Side-chain changes in a minibinder against a Burkholderiales monooxygenase

The target was an antibiotic biosynthesis monooxygenase from Burkholderiales. Its site comprised a helical stretch, a short loop and a neighbouring strand, which a 90-residue minibinder met mainly with its second helix.

Target sequence: MSIKFIVAIISTSAQHAEDVERALERAVPEVRKESGCLQYDLHRDQTRPGRFVMIERWRDAEALKAHGEAAAFKALSEVLSTRATLDIADLAAVV

Starting binder: SDEDLPLEERARRARKRVKRLVKKYKKLKAEGDKLQAIATAIHAQAAARNVLERAAEILAEDPEDPEALRYREEFEKLQRRLLKQLKALQ

Structure prediction before any mutation:
């Protein structure tokens, strides 16, 4: 089993940016408590207002799957579903 | 940019995009990729929301605009259907 590297990109409008950022901030400590979470770090894109990036590492594919089923992600997704888009890059290292 | 599109064309493009996204969502759900399925469902919500936001802008200036009222009703129904799909996944 190998570490899963994820980049999640959250895009929203100026109207929703504050609520979306707060929801992402609230998710971070809860997601970091999840057994397989190795990294879950929230960033604001300094060149694109309303664009946020979560940089993530998960112990294995099972840990990532469990995260997608967990309460913290469910709560976050409910906020995003009316306010934002979510793009998930599931990465493999090239070098 | 699509920001200048007439509401009818926005609605047409959104219906097509939602149909494609719902098909992708069902495939991802069947494959057990819940994280990507949820992200896809959120994109479908955003496509419907884009039409609703444009209709709301028109109605703010002309509350009786018949085209904006019809598309608001259509896309509010679509949005409710899409939210049911998202909730069923979770």
């Amino acid at each position: 089993m190998s570490i899963k590297f994820i980049v999640a990109i959250i895009s929203t409008s100026a109207q929703h940016a504050e609520d979306v950022e707060r929801a992402l901030e609230r998710a971070v400590p809860e997601v970091r408590k999840e057994s397989g979470c190795l990294q879950y770090d929230l960033h604001r894109d300094q060149t694109r207002p309303g664009r946020f990036v979560m940089i993530e590492r998960w112990r294995d594919a099972e840990a990532l799957k469990a995260h997608g089923e967990a309460a913290a992600f469910k709560a976050l997704s409910e906020v995003l579903s009316t306010r934002a888009t979510l793009d998930i890059a599931d990465l493999a290292a090239v070098v | 940019s699509d920001e200048d599109l007439p509401l009818e064309e926005r609605a047409r493009r959104a219906r097509k995009r939602v149909k494609r996204l719902v098909k992708k969502y069902k495939k991802l759900k069947a494959e057990g990729d819940k994280l990507q399925a949820i992200a896809t469902a959120i994109h479908a919500q955003a496509a419907a929301r884009n039409v609703l936001e444009r209709a709301a802008e028109i109605l703010a200036e002309d509350p009786e605009d018949p085209e904006a009222l019809r598309y608001r009703e259509e896309f509010e129904k679509l949005q409710r259907r899409l939210l049911k799909q998202l909730k069923a996944l979770q």

Every structure and binding change described here came from a computer's prediction, not from experiment. Each mutant was made from the working design, meaning the best one up to that point.

1. Binder His43, on the second helix, was changed to Leu. The histidine had rested against target Thr85 and hydrogen-bonded to Asp87 and the Leu86 backbone. This mutant was predicted to bind far worse. The binder shifted position, with the leucine against target Ser77 and Leu86, probably because a hydrocarbon side chain could not supply those bonds.

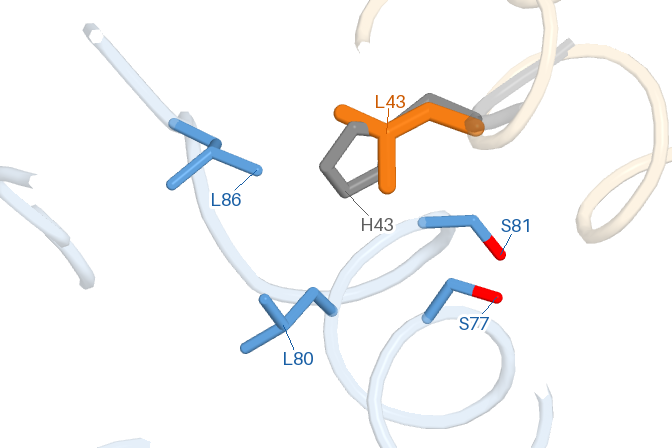
Binder His43 (gray) to Leu (orange) near target Ser77 and Leu86 (blue), with the old binder overlaid on the new pose. Each close-up shows one of several predicted models, with close polar atoms joined by dashes; the description keeps to bonds found in a majority of the models.

2. Binder Arg49, on the same helix, became Leu. The arginine had hydrogen-bonded to the backbone of target Ser81, Thr82 and Ala84 while lying against Thr82 and Arg83. By the score, the mutant was far inferior. No reliable binding arrangement emerged, suggesting that arginine had anchored the binder where the target's helix ended.

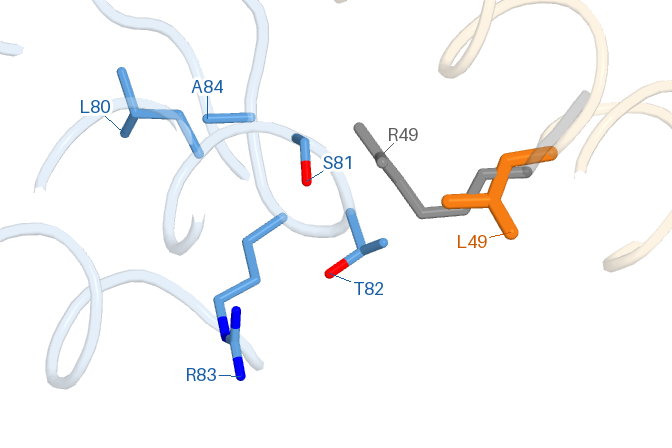
Binder Arg49 to Leu, beside target Leu80 through Ala84.

3. On the third helix, binder Leu86, which only grazed target Ser81, became Phe. The mutant was predicted to bind better and became the working design. The ring lay across target Ser77, Glu78 and Ser81, although binder Ile42 lost its contact with Ser77. The larger side chain likely covered surface beyond leucine's reach.

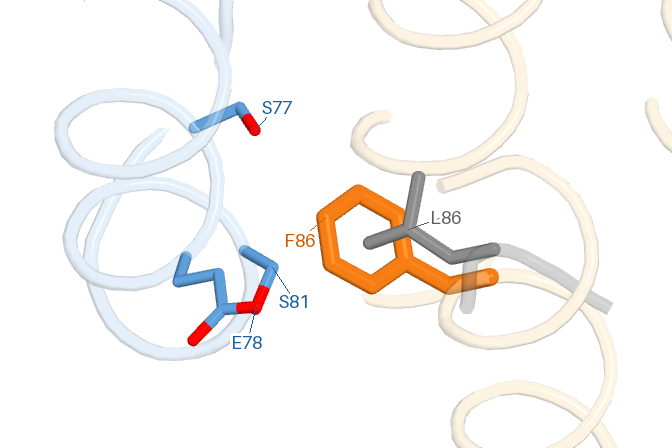
Binder Leu86 to Phe, with target Ser77, Glu78 and Ser81.

4. Binder His43 to Phe replaced the ring bonded to target Leu86 and Asp87. Predicted binding was much worse. The binder sat differently, with phenylalanine touching target Ser77, Leu80, Ser81 and Leu86. A ring without polar atoms apparently could not hold the strand in the same way.

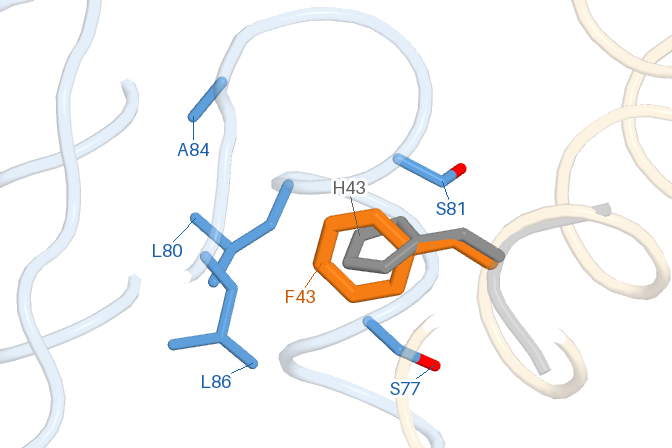
Binder His43 to Phe near target Ser77, Leu80, Ser81 and Leu86, with the old binder overlaid on the new pose.

5. Binder Arg49 to Asn altered the side chain holding the target backbone at Ser81, Thr82 and Ala84. The score placed this mutant far below the working design. Asparagine merely brushed target Thr82, while binder Ile42 regained target Ser77. Though polar, asparagine was probably too short.

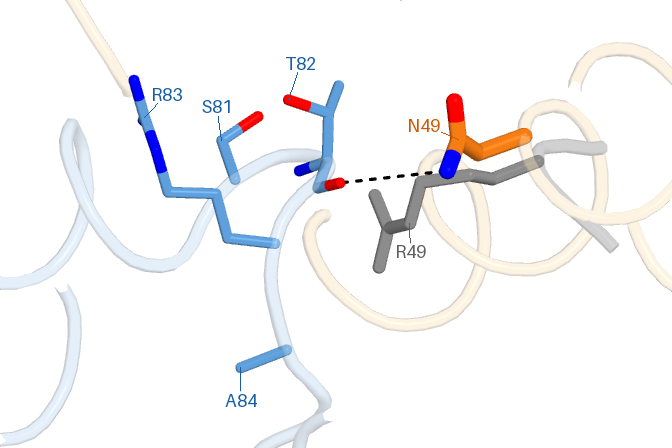
Binder Arg49 to Asn, with target Ser81 through Ala84.

6. Two second-helix changes came together, binder Leu35 to Val and Ile42 to Ala. The leucine had touched target Leu64, Gly68, Phe73 and Ile88, and the isoleucine Leu80 and Ser81. The pair was predicted to bind far worse. Valine kept only target Phe73 and Ile88, and alanine scarcely reached the surface. Binder Ile38 gained a contact, but Ala39 lost one, and Gln36 and Arg49 each lost a hydrogen bond. Reduced hydrophobic bulk plausibly loosened the interface, though this mutant could not separate the changes.

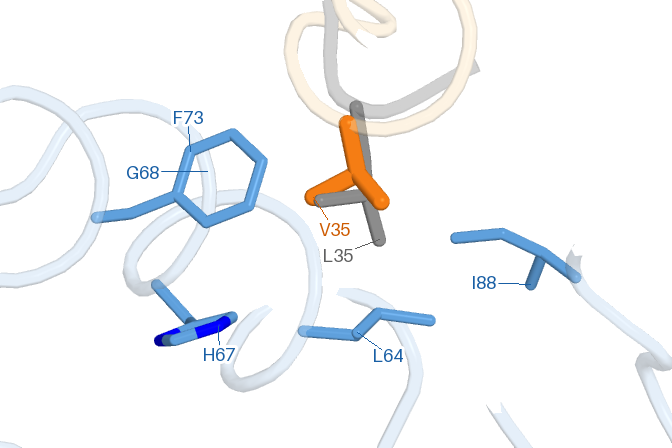
Binder Leu35 to Val, with target Leu64, Gly68, Phe73 and Ile88.

7. Binder His43 to Arg was paired with Arg49 to Lys. The old residues had bonded to the target's strand and helix end, respectively. The result was far inferior by the score. Arg43 formed a salt bridge with target Asp87 but no bond to the Leu86 backbone, and Lys49 bonded only to the target's Thr82 backbone. Positive charge seemed a poor substitute for the missing bonds, though neither change was tested alone.

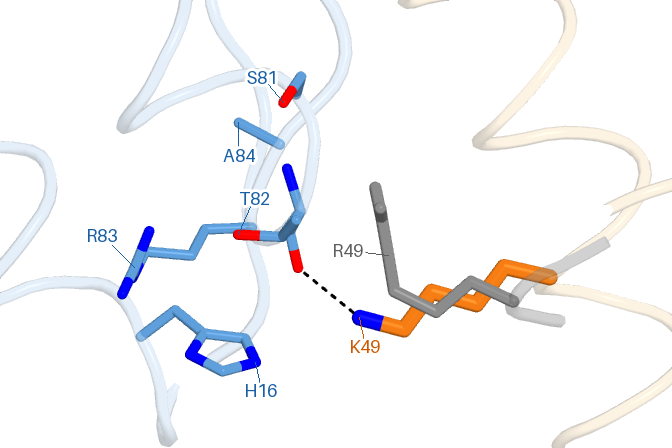
Binder Arg49 to Lys, with target His16 and Ser81 through Ala84.

8. Binder Gln36, on the second helix, became Leu. Glutamine had both touched target Ile88 and hydrogen-bonded to its backbone. Much worse binding was predicted. Leucine still leaned on Ile88, so the likely cost was giving up the bond with no new contact in return.

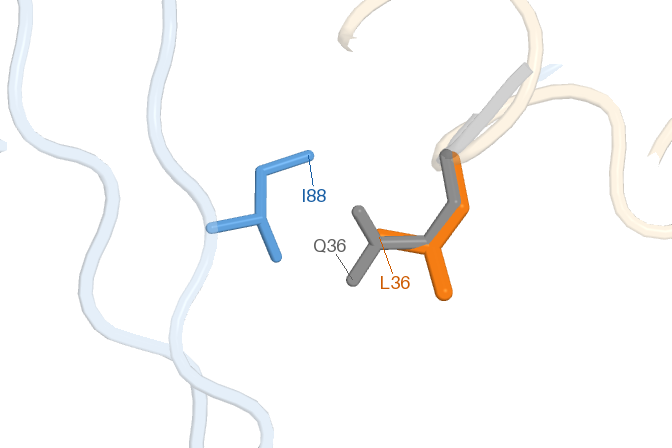
Binder Gln36 to Leu, beside target Ile88.

9. Binder Arg49 to Phe came with Phe86 to Ala. The arginine had gripped target Ser81 through Ala84, and the phenylalanine had covered Ser77, Glu78 and Ser81. This mutant was far inferior by the score. It could not be placed on the target with confidence, perhaps because two neighbouring supports went at once.

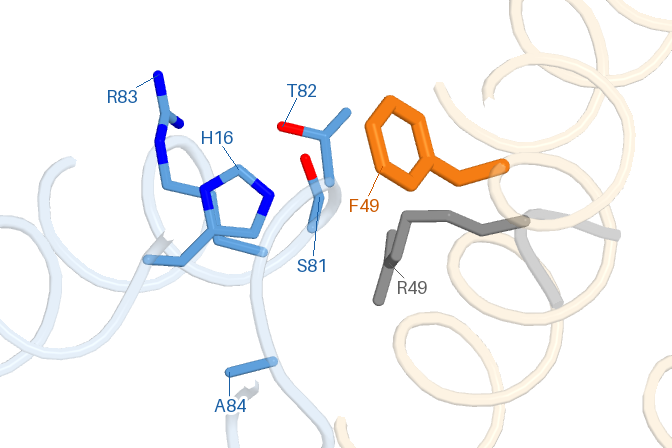
Binder Arg49 to Phe, with target His16 and Ser81 through Ala84.

10. Binder Arg49, with its bonds to target Ser81, Thr82 and Ala84, became Gly. The mutant was predicted to bind far worse. Glycine made no lasting target contact. Losing those bonds was the likely cause, and glycine may also have loosened the binder's helix.

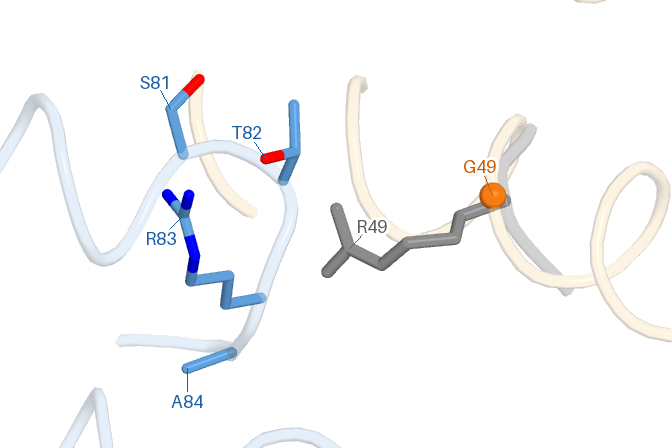
Binder Arg49 to Gly, with target Ser81 through Ala84.

11. Binder His43, which touched target Thr85 and bonded to Leu86 and Asp87, became Asn. Superior by the score, this mutant became the working design. Asparagine kept all those interactions, and binder Ile42 again met target Ser77. The compact amide may have fitted the strand more comfortably, but the contacts did not clearly explain the gain.

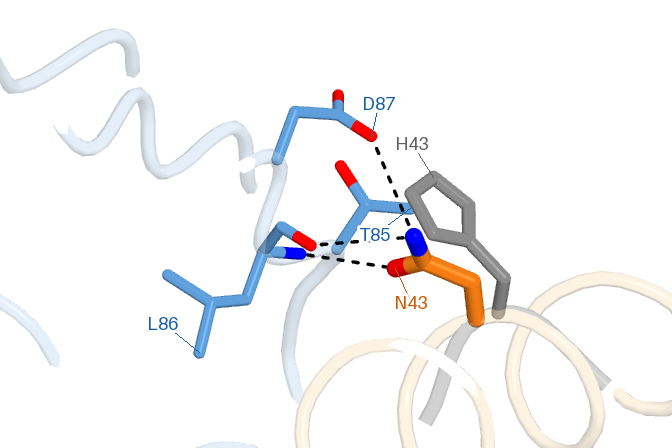
Binder His43 to Asn, with target Thr85, Leu86 and Asp87.

12. Binder Gln36, the partner of the target's Ile88 backbone, became Phe. Predicted binding was about the same, and glutamine stayed. The ring lacked the hydrogen bond but touched both target Ile88 and Asp90. That wider reach may have provided compensation that leucine could not.

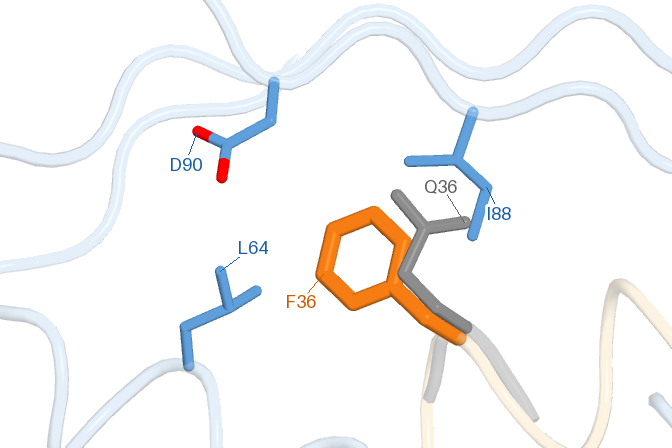
Binder Gln36 to Phe, with target Leu64, Ile88 and Asp90.

13. On the second helix, binder Gln45 to Val came with Arg54 to Gly. Glutamine had only skimmed target Ser81, and arginine had made no consistent target contact. The mutant was predicted to bind better, and both changes entered the working design. Neither position gained contacts, but binder Leu83 now met target Thr82, and binder Phe86 renewed contacts with target Ser77 and Glu78. The third helix may have settled closer, though neither change could be credited alone.

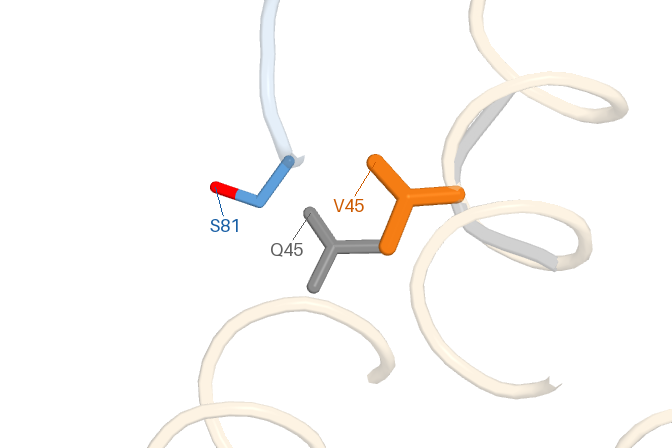
Binder Gln45 to Val, beside target Ser81.

14. Binder Val45 to Thr was combined with Leu83 to Glu. Valine had brushed target Ser81, and leucine, on the third helix, had rested on Thr82. By the score, the pair was inferior. Threonine still brushed Ser81, but glutamate found no stable partner, and binder Phe86 lost target Ser77, Glu78 and Ser81. Together, the more polar side chains probably unsettled the third helix's packing.

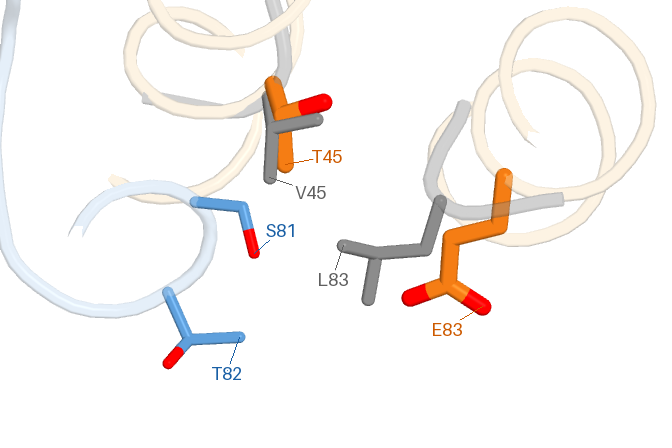
Binder Leu83 to Glu and Val45 to Thr, with target Ser81 and Thr82.

15. Binder Leu35 to Val was made alone, at the patch formed by target Leu64, Gly68, Phe73 and Ile88. Predicted binding was essentially unchanged, and leucine was kept. Valine touched only Phe73, while binder Leu83 picked up target Ser81. This tolerance pointed to Ile42 to Ala, or the combination, as the trouble in the sixth mutant, although the surrounding design had since changed.

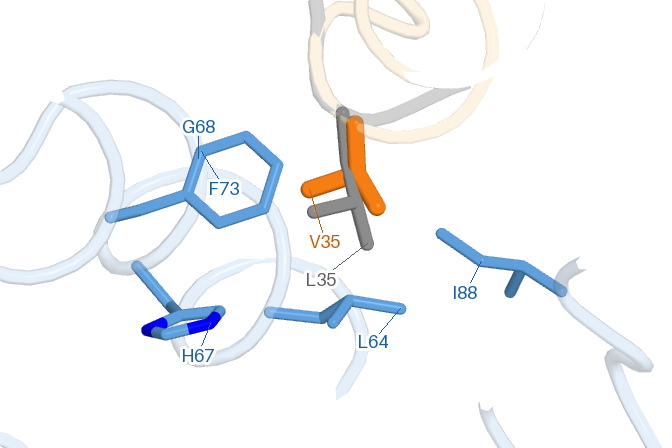
Binder Leu35 to Val, near target Leu64, Gly68, Phe73 and Ile88.

16. On the second helix, binder Lys34 to Arg accompanied Arg49 to Asp. Lysine had touched target Glu69, and arginine had held Ser81 through Ala84. The mutant was predicted to bind worse. Arg34 touched target Gly68 and Glu69 and bonded to the Gly68 backbone, but Asp49 made no dependable contact, and binder Phe86 lost its packing. A short acid unable to donate bonds to backbone carbonyls seemed the likelier cause, though the changes were not separated.

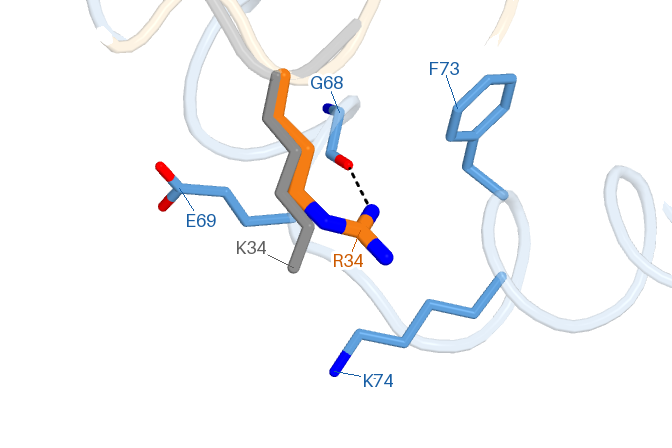
Binder Lys34 to Arg, with target Gly68, Glu69, Phe73 and Lys74.

The best design overall was the thirteenth mutant, carrying Leu86 to Phe, His43 to Asn, Gln45 to Val and Arg54 to Gly. It was predicted to bind far better than the start, with a confidently modelled interface.

Final binder: SDEDLPLEERARRARKRVKRLVKKYKKLKAEGDKLQAIATAINAVAAARNVLEGAAEILAEDPEDPEALRYREEFEKLQRRLLKQFKALQ

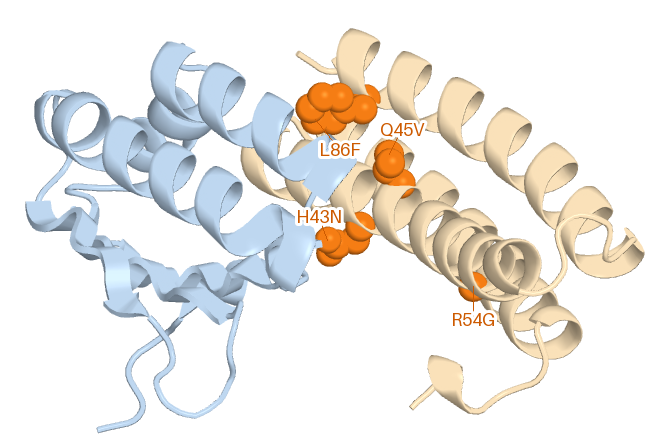
The final complex, with the target pale blue, the binder pale orange and side chains that differ from the start as orange spheres.

So what did this target want? The predictions favored hydrogen bonds to its backbone from two binder positions: arginine at 49 for the helix end and loop, and a compact polar side chain at 43 for the strand, with asparagine ahead of histidine. At binder position 36, they accepted glutamine's bond or phenylalanine's broader contact.

Around those anchors, they favored hydrophobic packing: an aromatic ring at binder position 86, and probably isoleucine at 42 and leucine at 83. Binder Val45 and Gly54 were supported only as a pair, while position 35 tolerated leucine or valine. The predictions argued against replacing binder Arg49, putting a nonpolar residue at 43 or leucine at 36, shrinking 35 and 42 together, and making both 45 and 83 polar.